Biochemist: An arginine sits on a helix of our target, the DUF6455 domain-containing protein from Pseudorhodobacter, and a nanobody is modelled against it. Both chains are numbered sequentially, without antibody numbering.

The target is: MTNTAPCPTTTKLLSELTEKLGLPLPEMVGRGLIPAKVAAQMEQNCSACPNPAKCQSYLAAQSGKLDAPPHFCVNTRLLTFLSKTLPKAP

The starting nanobody is: EVQLQESGGGLVQAGGSLRLSCAASGSISDNYLLGWYRQAPGKQREVVAVIFFADFTAYVDSVKGRFTISRDNAKNTVYLQMNSLKPEDTAVYYCNVGSTTNPGDEEWGKGTLVTVSS

Co-folded model of the target and the binder:
């Protein structure tokens, strides 16, 4: 994000993070691997996040896939467990 | 702060069943993720099963179809039904509860030993 561009919404930040983890939320929900209400909880957590700018800067610095969510993420517990218990997208 | 106490561990023959219980000292909010972990000697603690809300459960591949996690909110208790036990399931099993909105807010039980003999 630059000073001249609109800041992305927390929904976009969550989508980018989960894609880098191999857990794209729309696909996971559509396949029935994650209930819609669990995905909604993660979106709600992100909307209440006290520091979305830290997430944005972290993701901008990543060029590839992630093995684990960052520890500062409000969704770190959920994403850690999902990444260890669900099949990753091919 | 919630304290957790596991029970139900013991020695069982391969192919047998055990039911682990995890009693919490207070009520556990619906937005907490509850889980069972295990640690075999010389290995890292690993997730076995998690439950979030009443509807969402997930399992590591090695226990799918054999283990079932459940909760009873009225009793503040989480269960792990373990069927078709194998010697590789031998471990200390730990209960964990943690907030899904505040990542630093978690508690661990002291563990219960499960030994599966061949």
């Amino acid at each position: 994000m630059t000073n001249t561009a609109p800041c992305p919404t927390t929904t976009k930040l969550l989508s980018e993070l989960t894609e880098k983890l191999g857990l794209p939320l729309p696909e996971m929900v559509g396949r029935g691997l994650i209930p819609a209400k669990v995905a909604a909880q993660m979106e709600q957590n992100c909307s209440a996040c006290p520091n979305p700018a830290k997430c944005q800067s972290y993701l901008a610095a990543q060029s590839g896939k992630l093995d684990a969510p960052p520890h500062f993420c409000v969704n770190t517990r959920l994403l850690t467990f999902l990444s260890k218990t669900l099949p990753k997208a091919p | 702060e919630v304290q957790l106490q596991e029970s139900g561990g013991g020695l069982v023959q391969a192919g047998g069943s055990l039911r682990l219980s995890c009693a919490a000292s207070g009520s556990i909010s619906d937005n907490y993720l509850l889980g069972w972990y295990r640690q075999a000697p010389g290995k890292q603690r690993e997730v076995v099963a998690v439950i979030f809300f009443a509807d969402f459960t997930a399992y590591v591949d090695s226990v799918k179809g054999r283990f079932t996690i459940s909760r009873d909110n009225a009793k503040n208790t989480v269960y792990l039904q373990m069927n078709s036990l194998k010697p590789e399931d031998t471990a200390v099993y730990y209960c964990n509860v943690g907030s899904t909105t505040n990542p630093g807010d978690e508690e661990w039980g002291k563990g219960t030993l499960v030994t599966v003999s061949s």

Structural biologist: All structures and outcomes here come from computation, not from experimental measurement. Each variant is compared with the current lead, initially the starting nanobody.

Biochemist: What do p.Phe53Asp and p.Asp55Trp do in the nanobody's CDR2?

Structural biologist: The variant ranks lower. The salt bridge to target Lys37 moves from position 55 to 53, and Trp55 lies against target Pro35 and Lys37. Phe53's packing on target Lys37 and Val38 is gone, as are two backbone hydrogen bonds to target Arg77, so keeping a charge pair seems insufficient.

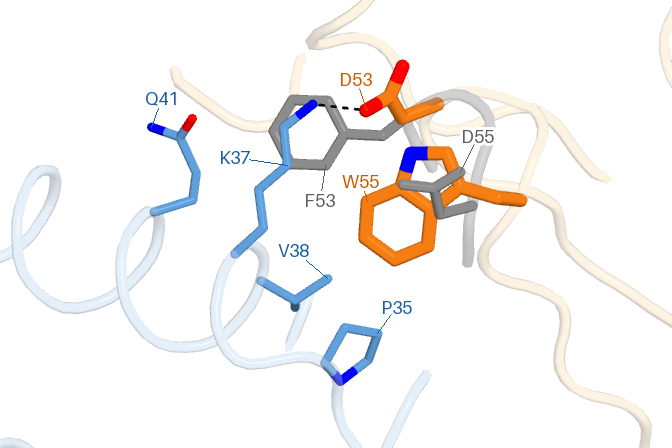
Mutations p.Phe53Asp and p.Asp55Trp near target Pro35, Lys37, Val38 and Gln41, with old side chains gray, new ones orange and target residues blue. Throughout, dashed lines are the polar contacts of just the one model drawn; the description keeps to bonds found in a majority of the models.

Biochemist: And p.Glu106Arg, in CDR3?

Structural biologist: Predicted binding is reduced. Glu106 forms a salt bridge with target Arg77, whereas arginine puts a like charge beside it. Repulsion probably explains the result, and perhaps also the loss of two CDR3 backbone hydrogen bonds to the target.

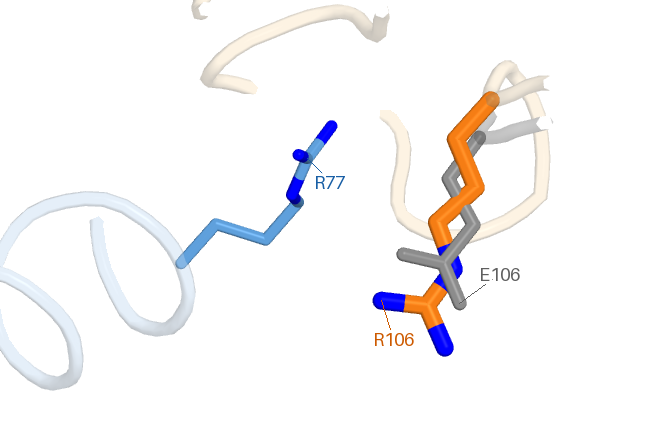
Mutation p.Glu106Arg beside target Arg77.

Biochemist: How about p.Leu33Gln in CDR1 with p.Phe56Met in CDR2?

Structural biologist: They rank far lower, and the nanobody cannot be placed reliably. In the current lead, Leu33 rests on target Arg77 and Phe81, while Phe56 covers target Pro35, Val38 and Leu82. A polar amide and a flexible chain may suit these largely nonpolar surfaces less well.

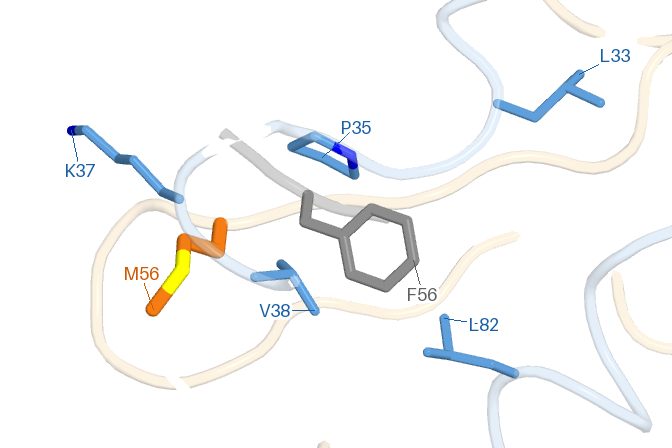
Mutation p.Phe56Met with the target's Leu33, Pro35, Lys37, Val38 and Leu82.

Biochemist: What about p.Pro103Tyr in CDR3?

Structural biologist: Predicted binding is essentially unchanged. Tyrosine keeps proline's contact with target Val74 but loses target Thr76 and the backbone hydrogen bond to target Arg77. New contacts, including binder Thr101 against target Asn45, may compensate. The current lead stays.

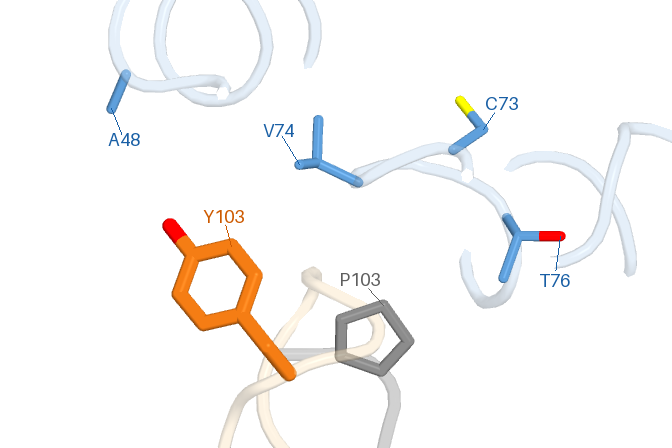
Mutation p.Pro103Tyr near target Ala48, Cys73, Val74 and Thr76.

Biochemist: Suppose CDR2 takes p.Val50Ile and p.Phe56Pro?

Structural biologist: That is predicted to destabilize the complex severely, leaving no trustworthy pose. Val50 ordinarily touches target Phe81, where isoleucine might crowd it. Proline removes Phe56's broad ring and constrains the backbone. Either could be responsible.

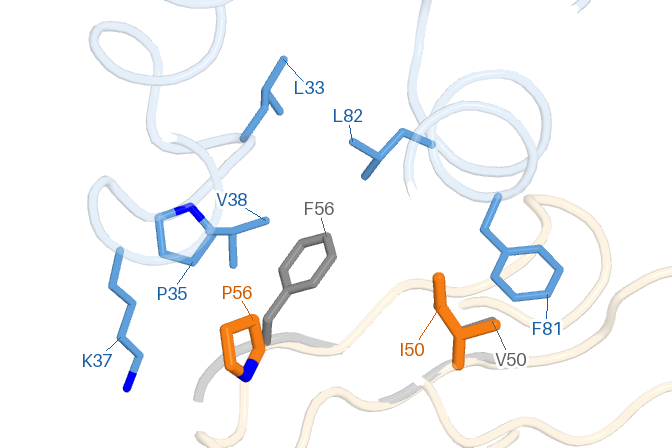
Mutations p.Val50Ile and p.Phe56Pro laid onto the earlier design's pose, with the target's Leu33, Pro35, Lys37, Val38, Phe81 and Leu82.

Biochemist: And p.Thr100Ile with p.Thr101Gln in CDR3?

Structural biologist: The pair ranks lower. Ile100 keeps threonine's packing on target Leu78 and its backbone hydrogen bond to target Asn45, and adds target Gln41. Position 101 only grazes the target either way. These contacts don't explain the decline.

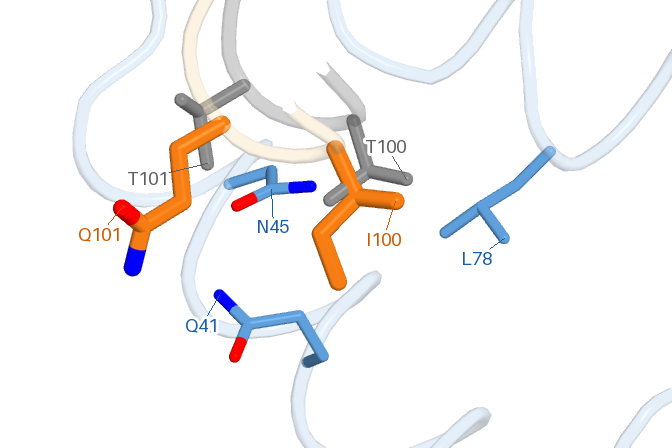
Mutations p.Thr100Ile and p.Thr101Gln near target Gln41, Asn45 and Leu78.

Biochemist: What does p.Gly98Glu do in CDR3?

Structural biologist: It is predicted to impair binding, and the pose becomes uncertain. Gly98 just brushes target Arg77. An acid might seem a natural partner, but the loop may need glycine's small size or backbone freedom.

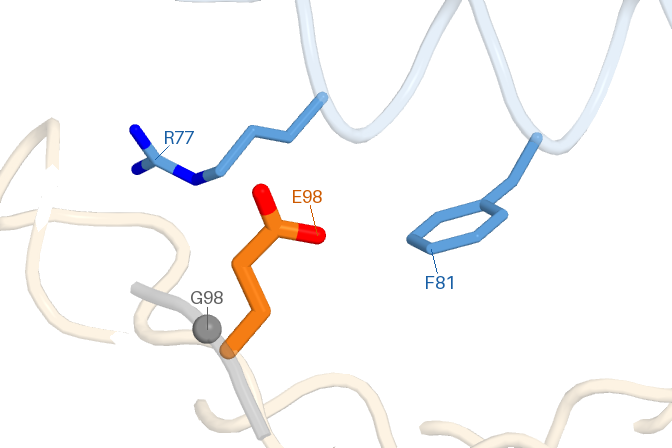
Mutation p.Gly98Glu near target Arg77 and Phe81.

Biochemist: How do p.Leu33Glu and p.Asp55Arg fare?

Structural biologist: Predicted binding is reduced. Glu33 keeps leucine's packing partners and adds target Leu78 and a salt bridge to target Arg77. However, Arg55 gives up the bridge to target Lys37, and binder Phe56 leaves target Val38 and Leu82. Those losses plausibly outweigh the gains.

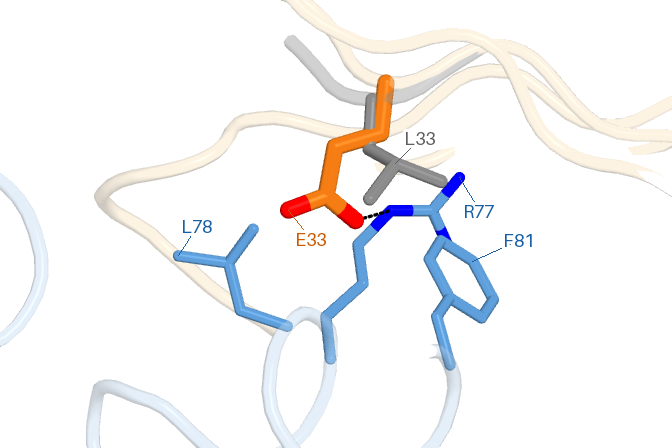
Mutation p.Leu33Glu with target Arg77, Leu78 and Phe81.

Biochemist: What about p.Leu34Asp in CDR1?

Structural biologist: It ranks higher and becomes the current lead. Neither side chain makes lasting contact with the target, so the effect is presumably indirect, perhaps through loop shape. The backbones of binder Leu33 and Gly98 gain hydrogen bonds to target Arg77, while Pro103 loses its own.

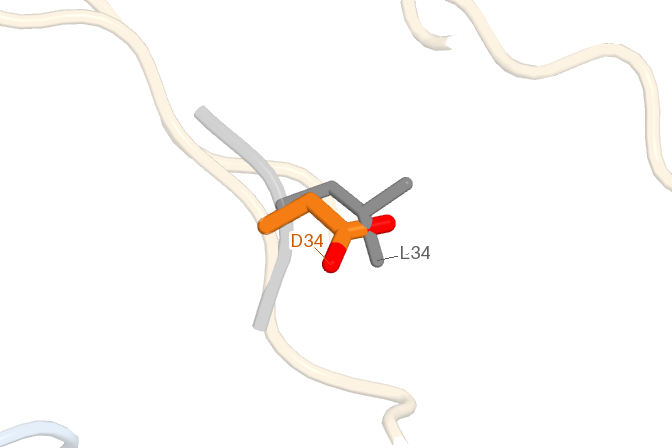
Mutation p.Leu34Asp, with no target residue close enough to be drawn.

Biochemist: On that background, what do p.Leu33Pro and p.Phe53Glu do?

Structural biologist: Predicted binding is sharply reduced, with no dependable pose. Proline could distort the backbone through which binder Leu33 now holds target Arg77, and spoil its packing on target Leu78 and Phe81. Glutamate could complement target Lys37, but replaces a ring that also covers nonpolar Val38 there.

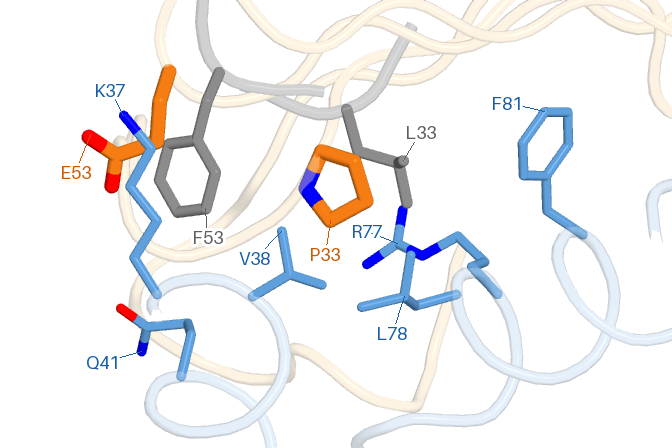
Mutations p.Leu33Pro and p.Phe53Glu with target Lys37, Val38, Gln41, Arg77, Leu78 and Phe81.

Biochemist: And p.Gly98Gln with p.Ser99Ala?

Structural biologist: They rank far lower, and the model cannot settle on a placement. Both original CDR3 residues hydrogen-bond to target Arg77 through their backbones. With p.Gly98Glu, this suggests little room at position 98, though alanine may contribute.

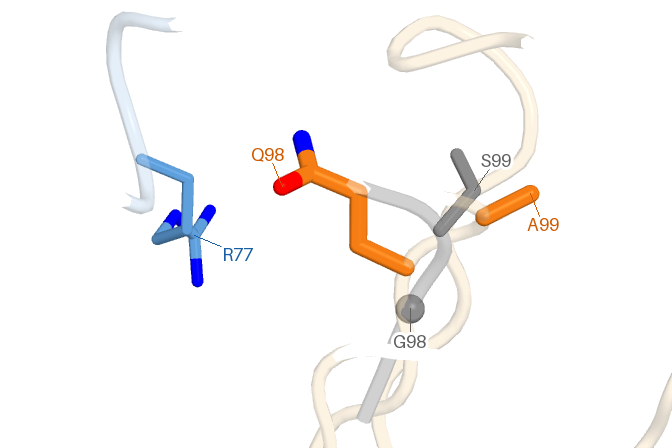
Mutations p.Gly98Gln and p.Ser99Ala beside target Arg77.

Biochemist: What happens with p.Val50Asp and p.Thr101Ser?

Structural biologist: They are predicted to impair binding greatly. Ser101 trades packing on target Asn45 for hydrogen bonds to it and to target Gln41. Asp50 still touches target Phe81, but binder Leu33 and Tyr37 lose that ring. Burying a charge against an aromatic surface is the likely cost.

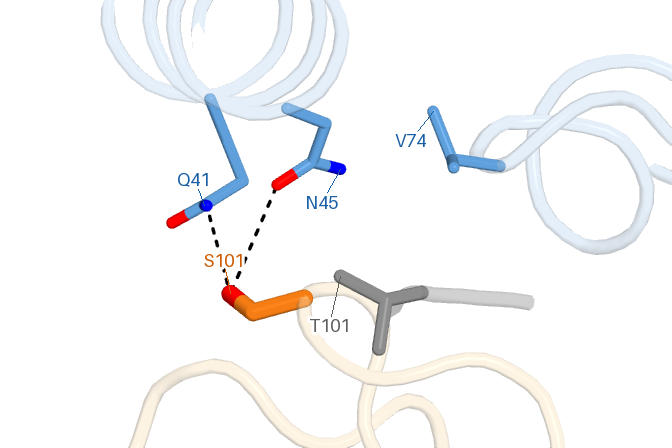
Mutation p.Thr101Ser near target Gln41, Asn45 and Val74.

Biochemist: How about p.Gly35Met in CDR1 with p.Phe52Ile in CDR2?

Structural biologist: The variant ranks lower. Met35 presses on target Phe81, which glycine hardly reaches, and binder Val47 loses that contact. Ile52 keeps target Val38 and Leu78 but drops Gln41, while binder Phe56 leaves target Val38 and Leu82. Methionine may crowd the site.

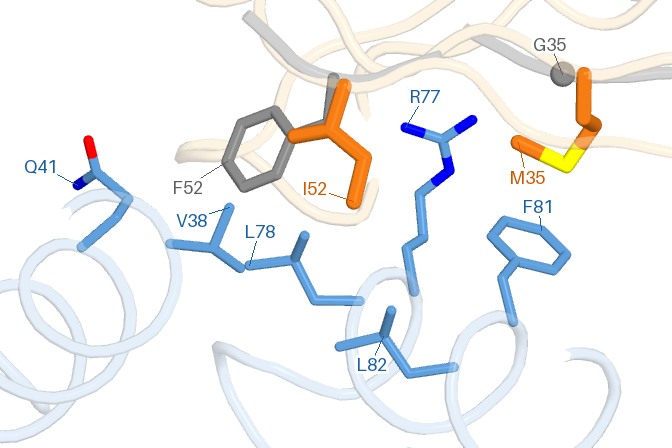
Mutations p.Gly35Met and p.Phe52Ile with target Val38, Gln41, Arg77, Leu78, Phe81 and Leu82.

Biochemist: And p.Phe52Ile with p.Asn96Gln in CDR3?

Structural biologist: Predicted binding is improved, and both join Asp34 in the current lead. Ile52 again fits against nonpolar target Val38 and Leu78, and binder Phe56 shifts toward the target's Leu33. Gln96 loses asparagine's hydrogen bond to target Arg77, so contacts don't readily explain the gain. It does cast suspicion on Met35 in the previous variant.

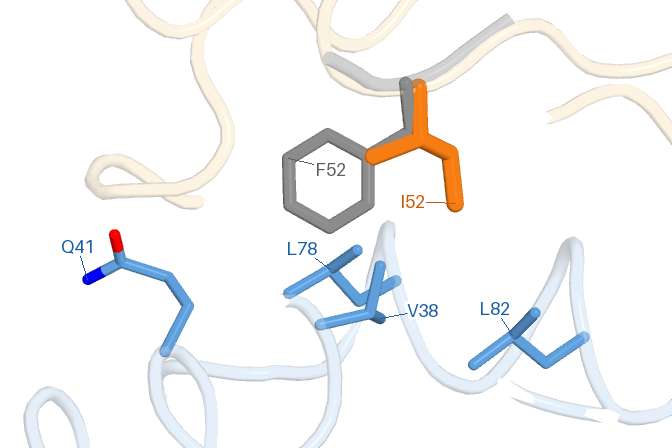
Mutation p.Phe52Ile with target Val38, Gln41, Leu78 and Leu82.

Biochemist: What do p.Gly35Trp and p.Ala58Leu do?

Structural biologist: They are predicted to destabilize the complex. Trp35 reaches target Arg77, Leu78 and Phe81, while position 58, in CDR2, moves from target Thr85 to Phe81. The pose shifts, and binder Leu33 loses target Arg77 and Phe81. The added bulk seems to displace existing contacts.

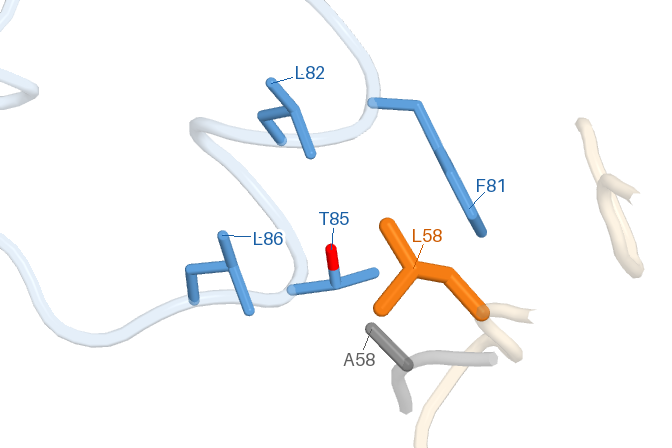
Mutation p.Ala58Leu near target Phe81, Leu82, Thr85 and Leu86.

Biochemist: What about p.Ile52Ala and p.Thr100Tyr?

Structural biologist: These rank far lower. Alanine appears too short to replace isoleucine against target Val38 and Leu78. Tyr100 touches target Gln41 but loses threonine's packing on Leu78 and backbone hydrogen bond to Asn45 on the target. Either loss could matter.

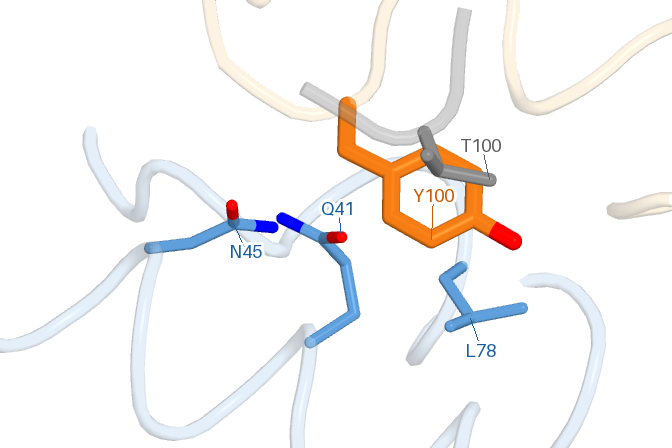
Mutation p.Thr100Tyr near target Gln41, Asn45 and Leu78.

Biochemist: And p.Gln96Asn with p.Thr101Asn?

Structural biologist: They are predicted to improve binding, and both are kept. Restored Asn96 hydrogen-bonds to target Arg77 and touches Phe81 nearby. Binder Ser99 regains its backbone hydrogen bond to that arginine, and Glu106 its salt bridge. Asn101, like threonine, only skims target Gln41 and Asn45. The renewed polar network may explain the gain, but neither mutation is isolated.

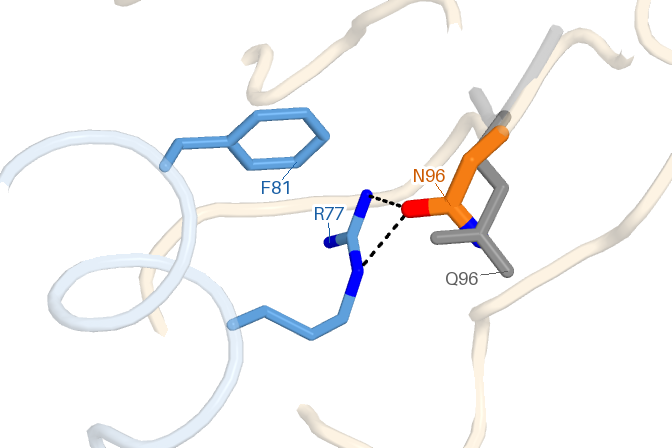
Mutation p.Gln96Asn with target Arg77 and Phe81.

Biochemist: Which design comes out best overall?

Structural biologist: That one, carrying p.Leu34Asp, p.Phe52Ile and p.Thr101Asn relative to the start. It ranks far higher than the starting nanobody, with a confidently predicted interface.

Its sequence is: EVQLQESGGGLVQAGGSLRLSCAASGSISDNYLDGWYRQAPGKQREVVAVIIFADFTAYVDSVKGRFTISRDNAKNTVYLQMNSLKPEDTAVYYCNVGSTNNPGDEEWGKGTLVTVSS

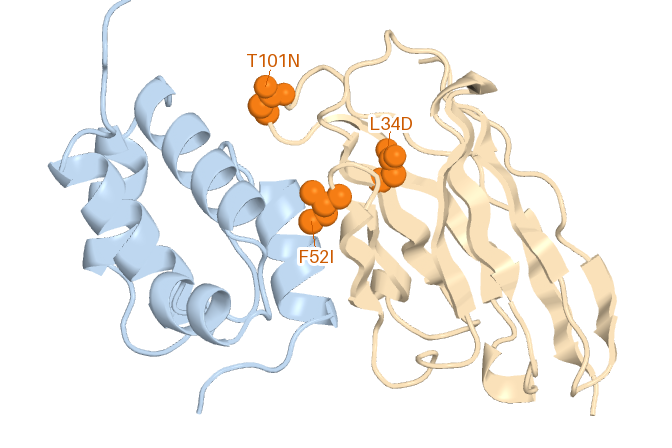
The final complex, with the target pale blue, the binder pale orange and side chains that differ from the start as orange spheres.

Biochemist: So what does this target want from a binder?

Structural biologist: The predictions favor surrounding target Arg77 with hydrogen bonds from binder Asn96 and the backbones of Leu33 and Ser99, plus an acid at 106. Target Phe81 suits uncharged packing from binder Leu33, Tyr37, Val47 and Val50. Target Val38 and Leu78 take a sizeable hydrophobic residue at 52, flanked by aromatics at 53 and 56. At the edges, binder Asp55 pairs with target Lys37, and binder Thr100's backbone holds target Asn45. Asp34 is favored without a steady contact of its own.

The predictions argue against a positive charge at 106 and against replacing Gly98 with a long side chain. Less certainly, because the mutations come in pairs, they disfavor bulk at 35, charge at 50, arginine at 55, alanine at 52 and proline at 33 or 56.